Nanobody variants against the flagellar protein FliT

An aspartate on a helix of FliT, a flagellar protein from Pseudomonadota, was the most distinctive residue of this site, making hydrogen bonds to the backbone of the nanobody's CDR2 loop. All structures and outcomes described here came from a structural model and are plausible predictions, untested by experiment.

Target sequence: MLHDRSALRVIADLLRSTGHLTEQVGSALCQDVETATRNLTLLQDIDLLAQRQVAIAEILESEDMAQSLANSRLEWIASAYRPANDAGGTASAQSA

Starting nanobody: QVQLVESGGGMVQPGGSLRLSCAASGFSLSSYVMSWVRRAPGKGPEWVSVIVPAIGLASYADSVEGRFTISRDNAKNTLYLQMNSLKPEDTALYYCARISKVGPTDLDIYWGQGTQVTVSS

In silico complex, binder last:
């Protein structure tokens, strides 16, 4: 358990660093409202990507990753984790 | 159901300030690209500002850059537009908009009812 946490923290940091690239792309699309409104579908994709990067990094840093995965606010994460034999699990999810 | 309720409009003299609010329900502001759009008398809609919530970036029309600020309060699920140094040209019905992607190039845009801003002496 504890030995894995230092490696998991490194992976979380690397994931957060890719978030800086995501922000740079978003910044280029948001230079002015004309550019932003011509690229709203891309902005939605970039924003969703940023949300996913942060959510996964937070899970990697959590004390109970299985619980954090199952309880993630992002349905994309919660549904990916749910075991095939978890017959009756209820997930709270928000659109993202 | 998705609702957007704009408020905070009114009459103000040139040079004045107003803060518009958009109370959102049925969804989380932190999950969607949001915008303020205005429709001036006799004109079509004009995008005023866009905010991208997770990366926290905002953009503005040239006509309002430096005078208007888009912001949000996620705890109250409310979007704001702070409008300073108002000009008669800013007179319009101001709408809050939620933007969703429904296809590679297709959007679903939900609008509120609007709040009127009138700038005149």
């Amino acid at each position: 358990m504890l030995h894995d946490r230092s490696a998991l923290r490194v992976i979380a940091d690397l994931l957060r660093s890719t978030g800086h690239l995501t922000e740079q792309v978003g910044s280029a699309l948001c230079q002015d409202v004309e550019t932003a409104t011509r690229n709203l579908t891309l902005l939605q994709d970039i924003d969703l990507l940023a949300q996913r990067q942060v959510a996964i990094a937070e899970i990697l840093e959590s004390e109970d990753m299985a619980q954090s995965l199952a309880n993630s606010r992002l349905e994309w994460i919660a549904s990916a984790y749910r075991p095939a034999n978890d017959a009756g699990g209820t997930a709270s999810a928000q659109s993202a | 159901q998705v609702q957007l309720v704009e408020s905070g409009g009114g009459m103000v003299q040139p040079g004045g300030s107003l803060r518009l609010s958009c109370a959102a329900s049925g969804f989380s502001l932190s999950s969607y690209v949001m915008s303020w759009v205005r429709r001036a008398p006799g004109k079509g809609p004009e995008w005023v500002s866009v905010i991208v919530p997770a990366i926290g970036l905002a953009s503005y029309a040239d006509s309002v850059e430096g005078r208007f600020t888009i912001s949000r309060d996620n705890a109250k699920n409310t979007l704001y537009l702070q409008m300073n140094s108002l000009k008669p040209e800013d007179t319009a019905l101001y709408y809050c908009a939620r933007i969703s992607k429904v296809g590679p190039t297709d959007l679903d845009i939900y609008w509120g009812q609007g709040t009127q801003v009138t700038v005149s002496s």

Numbering is sequential along each chain and follows no antibody scheme. At the start, binder Ala54 and Ile55 made the backbone bonds to that aspartate, target Asp47. CDR3 lay over target Leu40, Thr41 and Gln44, with binder Lys101 forming a salt bridge to target Asp45. In the framework, binder Tyr60 was hydrogen-bonded to target Val33, backbone to backbone.

The first round tried L107D in CDR3, and the modelled interaction got weaker. Binder Leu107 had rested against target Leu40 and Thr41, whereas the aspartate variant could not be placed reliably. A carboxylate is costly to strip of water and probably suited the neighbourhood of a leucine poorly. The starting design was kept.

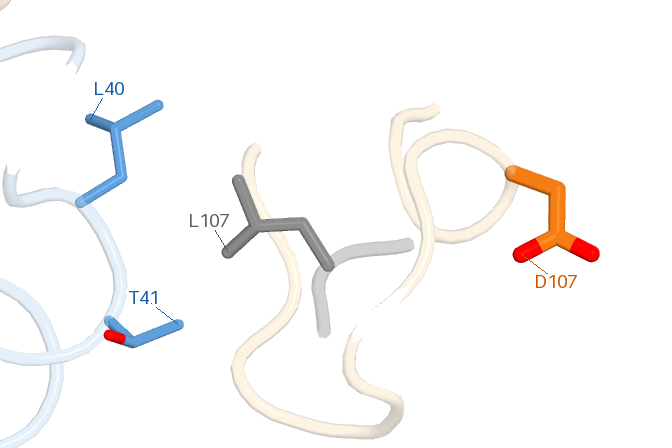
L107D laid onto the earlier design's pose, with the old side chain in gray, the new one in orange, and target Leu40 and Thr41 in blue. The close-ups each come from a single predicted structure, whose polar contacts are dashed; the text goes by what most predictions agree on, which may be fewer bonds.

Round 2, P104H in CDR3, left the modelled interaction about the same. Proline only grazed target Thr41, and histidine did no more. With so little contact, the choice of side chain seemed to matter little, and the proline stayed.

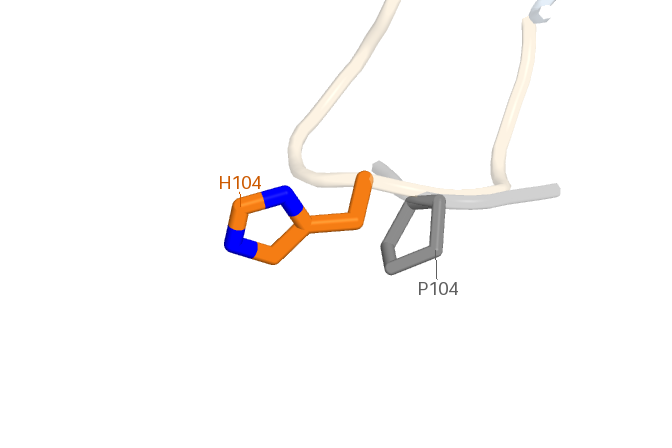
P104H, with no target residue near enough to be drawn.

In round 3, I99L in CDR3 weakened the predicted interaction. Binder Ile99 had packed against target Leu40 while its backbone made a hydrogen bond to target Gln44. With leucine, the model found no dependable binding position. The two side chains are equal in size and similarly hydrophobic, so shape was the likely issue: isoleucine branches next to the backbone, which may both steady the loop and fit the target's leucine. Ile99 was retained.

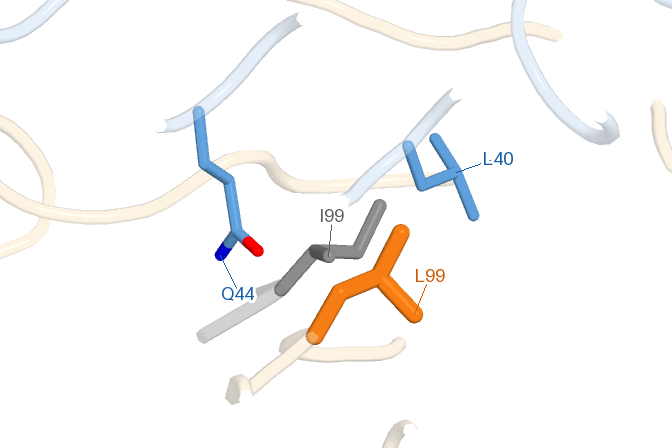
I99L beside target Leu40 and Gln44.

Round 4 made the replacement V33L in the binder's CDR1, and the modelled interaction grew stronger. Valine had touched target Leu43 and Gln44; leucine kept Gln44 and reached Leu40 in place of Leu43. Elsewhere, binder Trp47 traded target Leu40 for target Val33, binder Ile55 left target Gly26, and binder Lys101 lost its packing against target Asp45. The longer side chain plausibly covered the nonpolar Leu40 well enough to outweigh those losses. This variant became the best design so far.

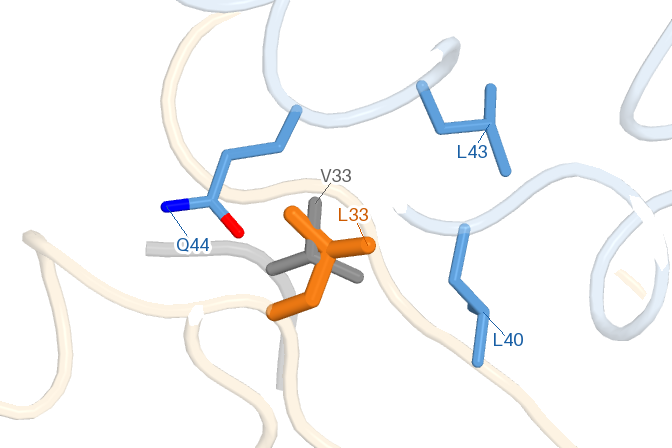
V33L with target Leu40, Leu43 and Gln44.

With I99A in round 5, the modelled interaction became much weaker. Binder Ile99 had still been lying against target Leu40, and the alanine variant had no trustworthy pose. Cutting the side chain to a methyl group probably left a gap or removed support from CDR3. Taken with the leucine result, this suggested that both bulk and branching mattered here. The replacement was dropped.

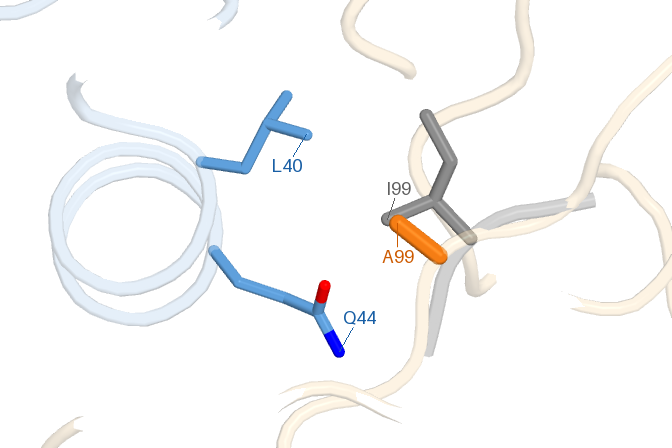
I99A beside target Leu40 and Gln44.

Round 6 tested D106S in CDR3, with no real change in predicted strength. Aspartate and serine alike just brushed target Thr41. Over in CDR2, binder Ile55 picked up contacts with target Ile46, Asp47 and Ala50, but these brought no net benefit, and Asp106 stayed.

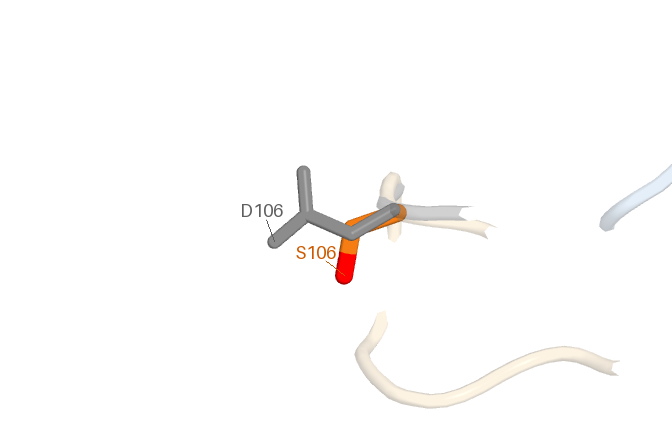
D106S, with no target residue within drawing distance.

V50F, in CDR2, gave a weaker modelled interaction in round 7. Binder Val50 had been only in faint contact with target Val33, Thr37 and Leu40, while phenylalanine pressed against all three and Ala36 as well. Those surroundings are largely nonpolar, so the trouble was more likely size than chemistry: the ring may have crowded a space that suited valine. The valine was kept.

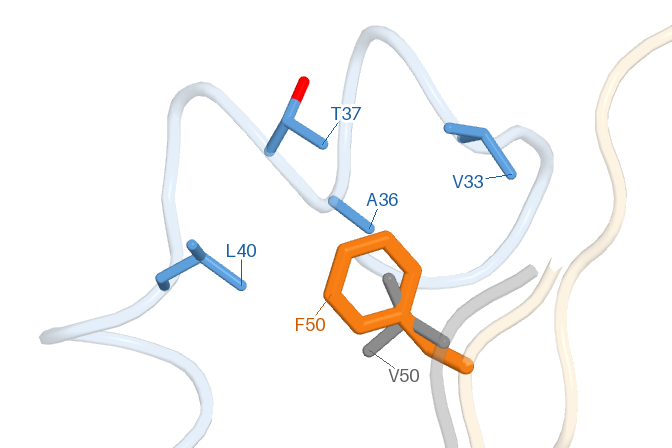
V50F among target Val33, Ala36, Thr37 and Leu40.

Round 8 introduced S59E at the end of CDR2, and the predicted interaction weakened sharply. Serine had sat against target Cys30 and the loop residue Asp32. Glutamate touched target Gln31, Asp32 and Ala36 and made a hydrogen bond to the Asp32 backbone. Other contacts shifted too: binder Leu57 lost target Gly26 and Cys30, and binder Val52 lost target Leu43, although binder Leu33, Val50 and Ala54 each gained a contact. A longer, negatively charged side chain beside an aspartate probably cost more than the new bond returned. Ser59 remained.

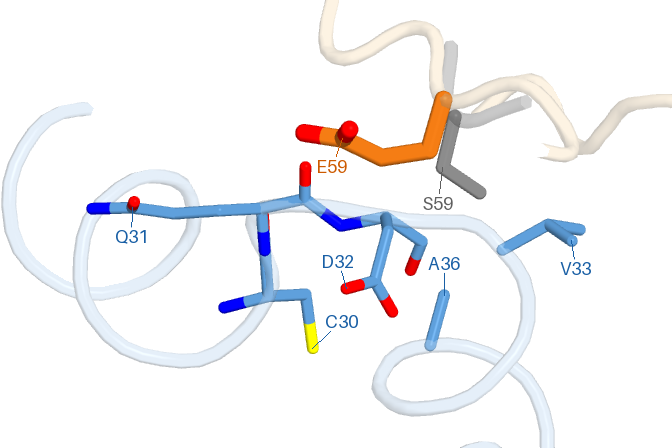
S59E with target Cys30, Gln31, Asp32, Val33 and Ala36.

The modelled interaction held level under D106Q in round 9. Glutamine, like aspartate, scarcely reached target Thr41. Neither a short nor a long neutral side chain had made a difference, so the charge at this position appeared unimportant. The replacement was not carried forward.

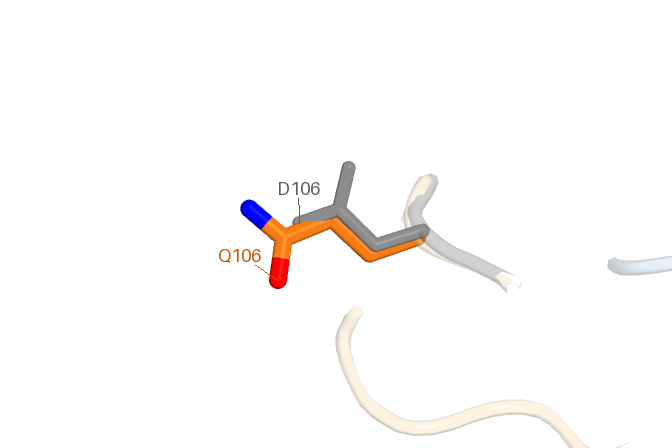
D106Q, with no target residue close enough to show.

In round 10, A54Y in CDR2 strengthened the modelled interaction. Alanine had bonded to target Asp47 through its backbone and touched target Gln51. Tyrosine preserved both contacts and extended to target Ala50 and Val54, while neighbouring binder Ile55 gained packing against target Asp47 and Ala50. The ring likely helped by covering nonpolar surface farther along the helix without disturbing the backbone bond. The best design so far now carried V33L+A54Y.

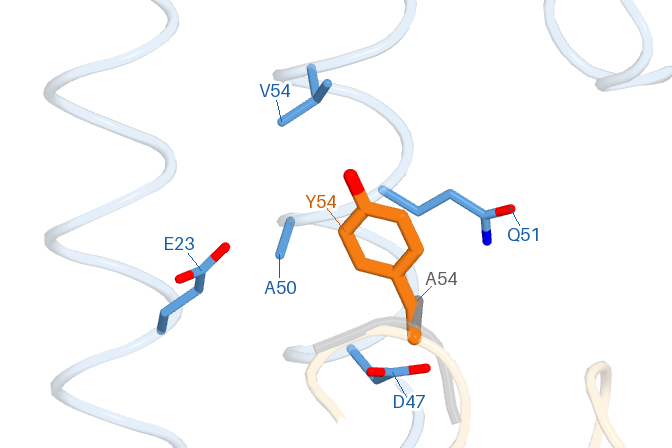
A54Y with target Glu23, Asp47, Ala50, Gln51 and Val54.

Round 11 tried V52S in CDR2, and predicted strength was essentially unchanged. Valine had leaned on target Asp47; serine touched both Leu43 and Asp47 and added a hydrogen bond to the latter. Binder Leu33 also gained target Leu43, while binder Ser59 lost target Asp32. The new bond may only have repaid the cost of burying a hydroxyl in place of a nonpolar group. Val52 stayed.

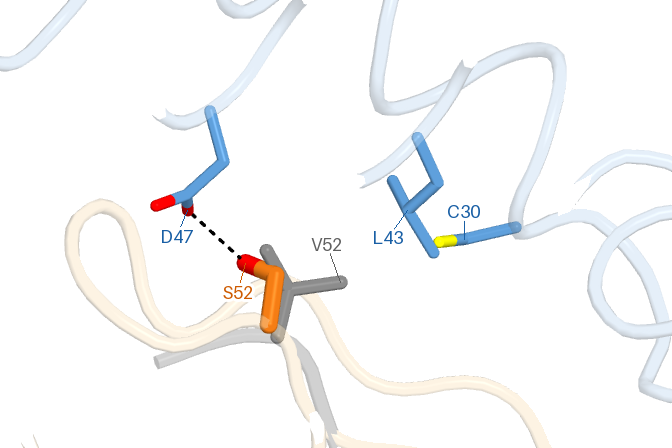
V52S near target Cys30, Leu43 and Asp47.

Y54S followed in round 12 and made the modelled interaction weaker. Serine kept the backbone bond to target Asp47 and formed another hydrogen bond to it, but gave up the tyrosine's contacts with target Ala50, Gln51 and Val54. Binder Ile55 also lost its packing against target Asp47 and Ala50. Covering the helix appeared to be worth more here than an extra polar bond, and the tyrosine was retained.

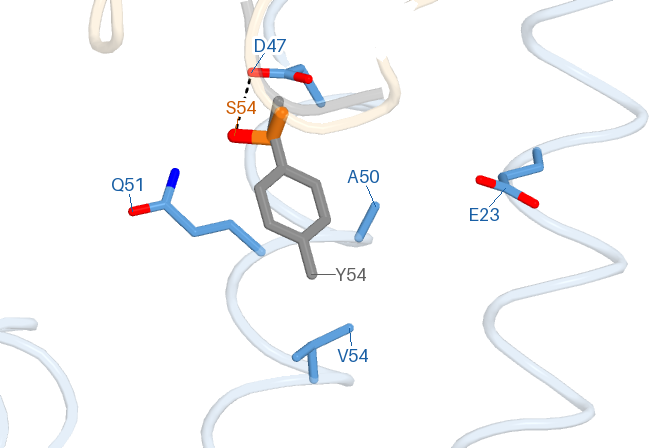
Y54S with target Glu23, Asp47, Ala50, Gln51 and Val54.

In round 13, S100D in CDR3 neither strengthened nor weakened the predicted interaction appreciably. Both side chains made only glancing contact with target Gln44, and binder Lys101 lost its packing against that residue. The added charge was presumably tolerated because it lay at the margin of the interface. Ser100 was kept.

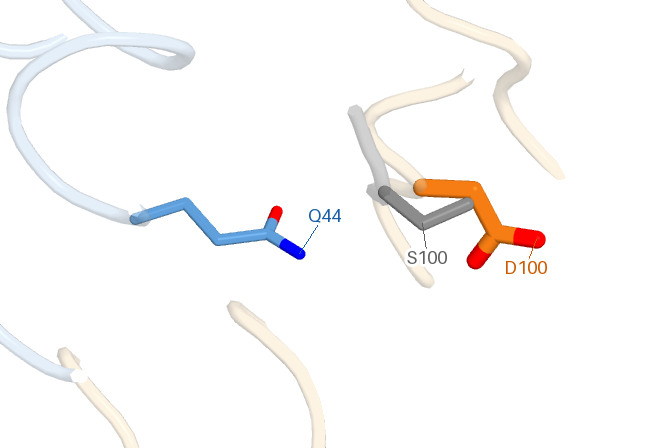
S100D beside target Gln44.

Round 14 tested L107H, and the modelled interaction came out about as strong as before. Leucine had touched target Leu40 and Thr41, and histidine held only Leu40. Meanwhile the backbone of binder Pro104 gained a hydrogen bond to target Thr41, binder Leu33 reached target Leu43, and binder Lys101 lost its packing against target Gln44. These small shifts may have cancelled out, and the leucine stayed.

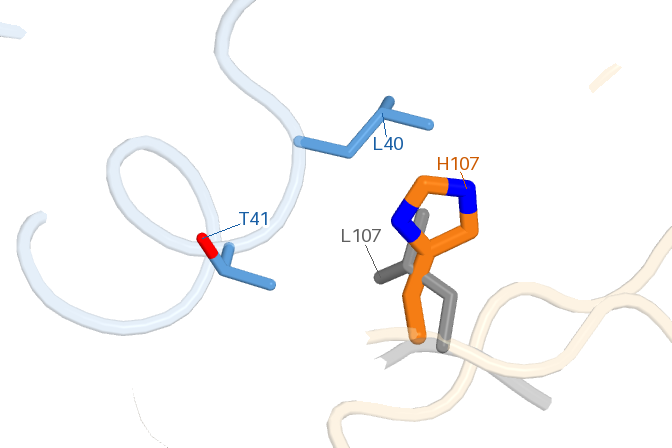
L107H beside target Leu40 and Thr41.

Round 15 brought L57A in CDR2 and a stronger modelled interaction. Alanine touched target Ser27 and Cys30 just as leucine had, so the contacts did not explain the gain. One possibility is that a methyl group fitted against this helix with less strain. The replacement joined V33L+A54Y in the best design so far.

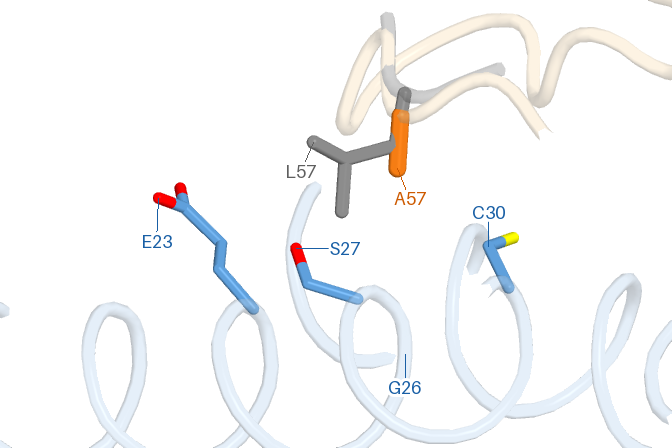
L57A with target Glu23, Gly26, Ser27 and Cys30.

With L107W in round 16, predicted strength stayed about where it was. Tryptophan lay against target Leu40 and Thr41, as leucine had, while binder Lys101 lost packing against target Gln44 and Asp45. The position seemed to have room for a large ring, but the ring found no new partner. It was not adopted.

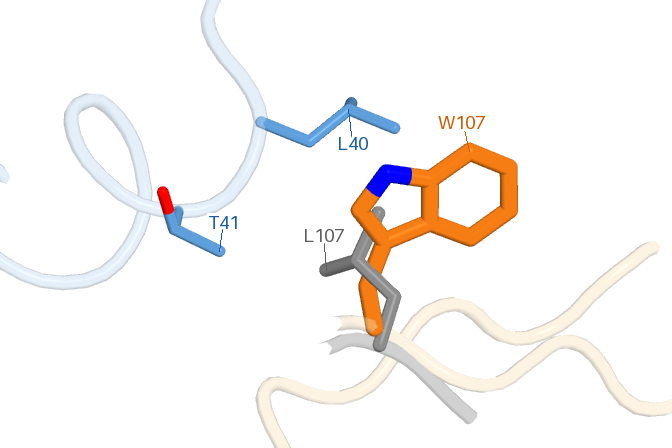
L107W beside target Leu40 and Thr41.

S31G, in CDR1, made no appreciable difference to the modelled interaction in round 17. Neither serine nor glycine had a lasting contact with the target, so removing the side chain probably took nothing from the interface. The serine remained.

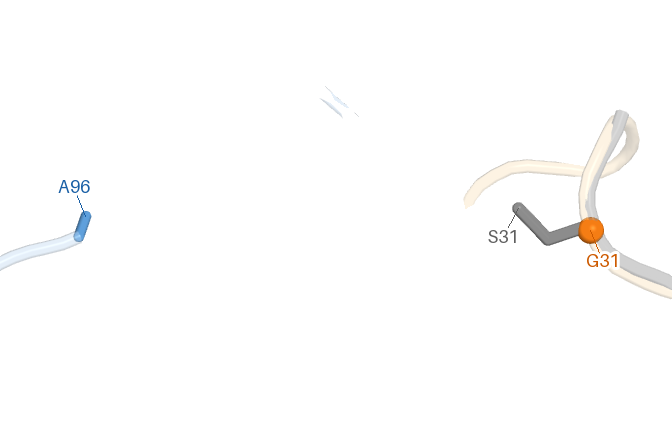
S31G with target Ala96.

Round 18 tried L107T, which left the modelled interaction much as it was. Threonine kept the leucine's contact with target Leu40 and lost the one with Thr41. Leucine, histidine, tryptophan and threonine had now fared alike, pointing to charge more than size as the likely problem with aspartate. Leu107 was kept.

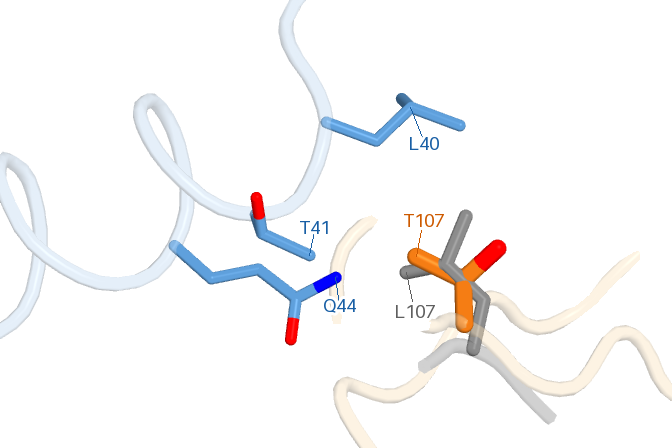
L107T with target Leu40, Thr41 and Gln44.

The best design overall was V33L+A54Y+L57A. Its modelled interaction was much stronger than that of the start, and its interface was predicted with confidence.

Final nanobody: QVQLVESGGGMVQPGGSLRLSCAASGFSLSSYLMSWVRRAPGKGPEWVSVIVPYIGAASYADSVEGRFTISRDNAKNTLYLQMNSLKPEDTALYYCARISKVGPTDLDIYWGQGTQVTVSS

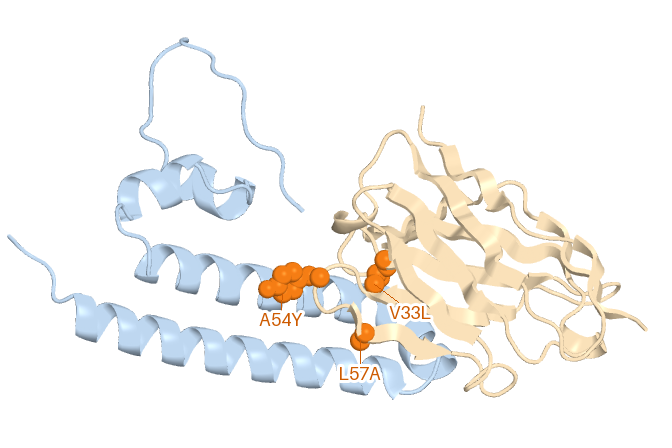
The whole final complex, with the target in pale blue, the binder in pale orange, and the side chains changed by V33L+A54Y+L57A as orange spheres.

Around target Leu40, the predictions favored well-fitted aliphatic side chains: leucine over valine at binder position 33, and isoleucine over leucine or alanine at 99. Position 107 accepted uncharged side chains of varied size. Around target Asp47, they favored a CDR2 that kept its backbone hydrogen bonds from positions 54 and 55, with tyrosine at 54 spreading over target Ala50, Gln51 and Val54. Facing the target stretch from Ser27 to Thr37, the smaller option did better each time: valine at binder position 50, alanine at 57 and serine at 59. The salt bridge from binder Lys101 to target Asp45 and the backbone bond from binder Tyr60 to target Val33 were present in both the starting and final designs, though neither position was varied.

The predictions argued against an acidic side chain at binder position 59 or 107, a bulky ring at 50, and any shrinking of Ile99 or Tyr54. They were largely indifferent to the replacements tried at 31, 52, 100, 104 and 106. Extra contacts or hydrogen bonds did not by themselves strengthen the modelled interaction, which appeared to depend more on matching each side chain to the space available.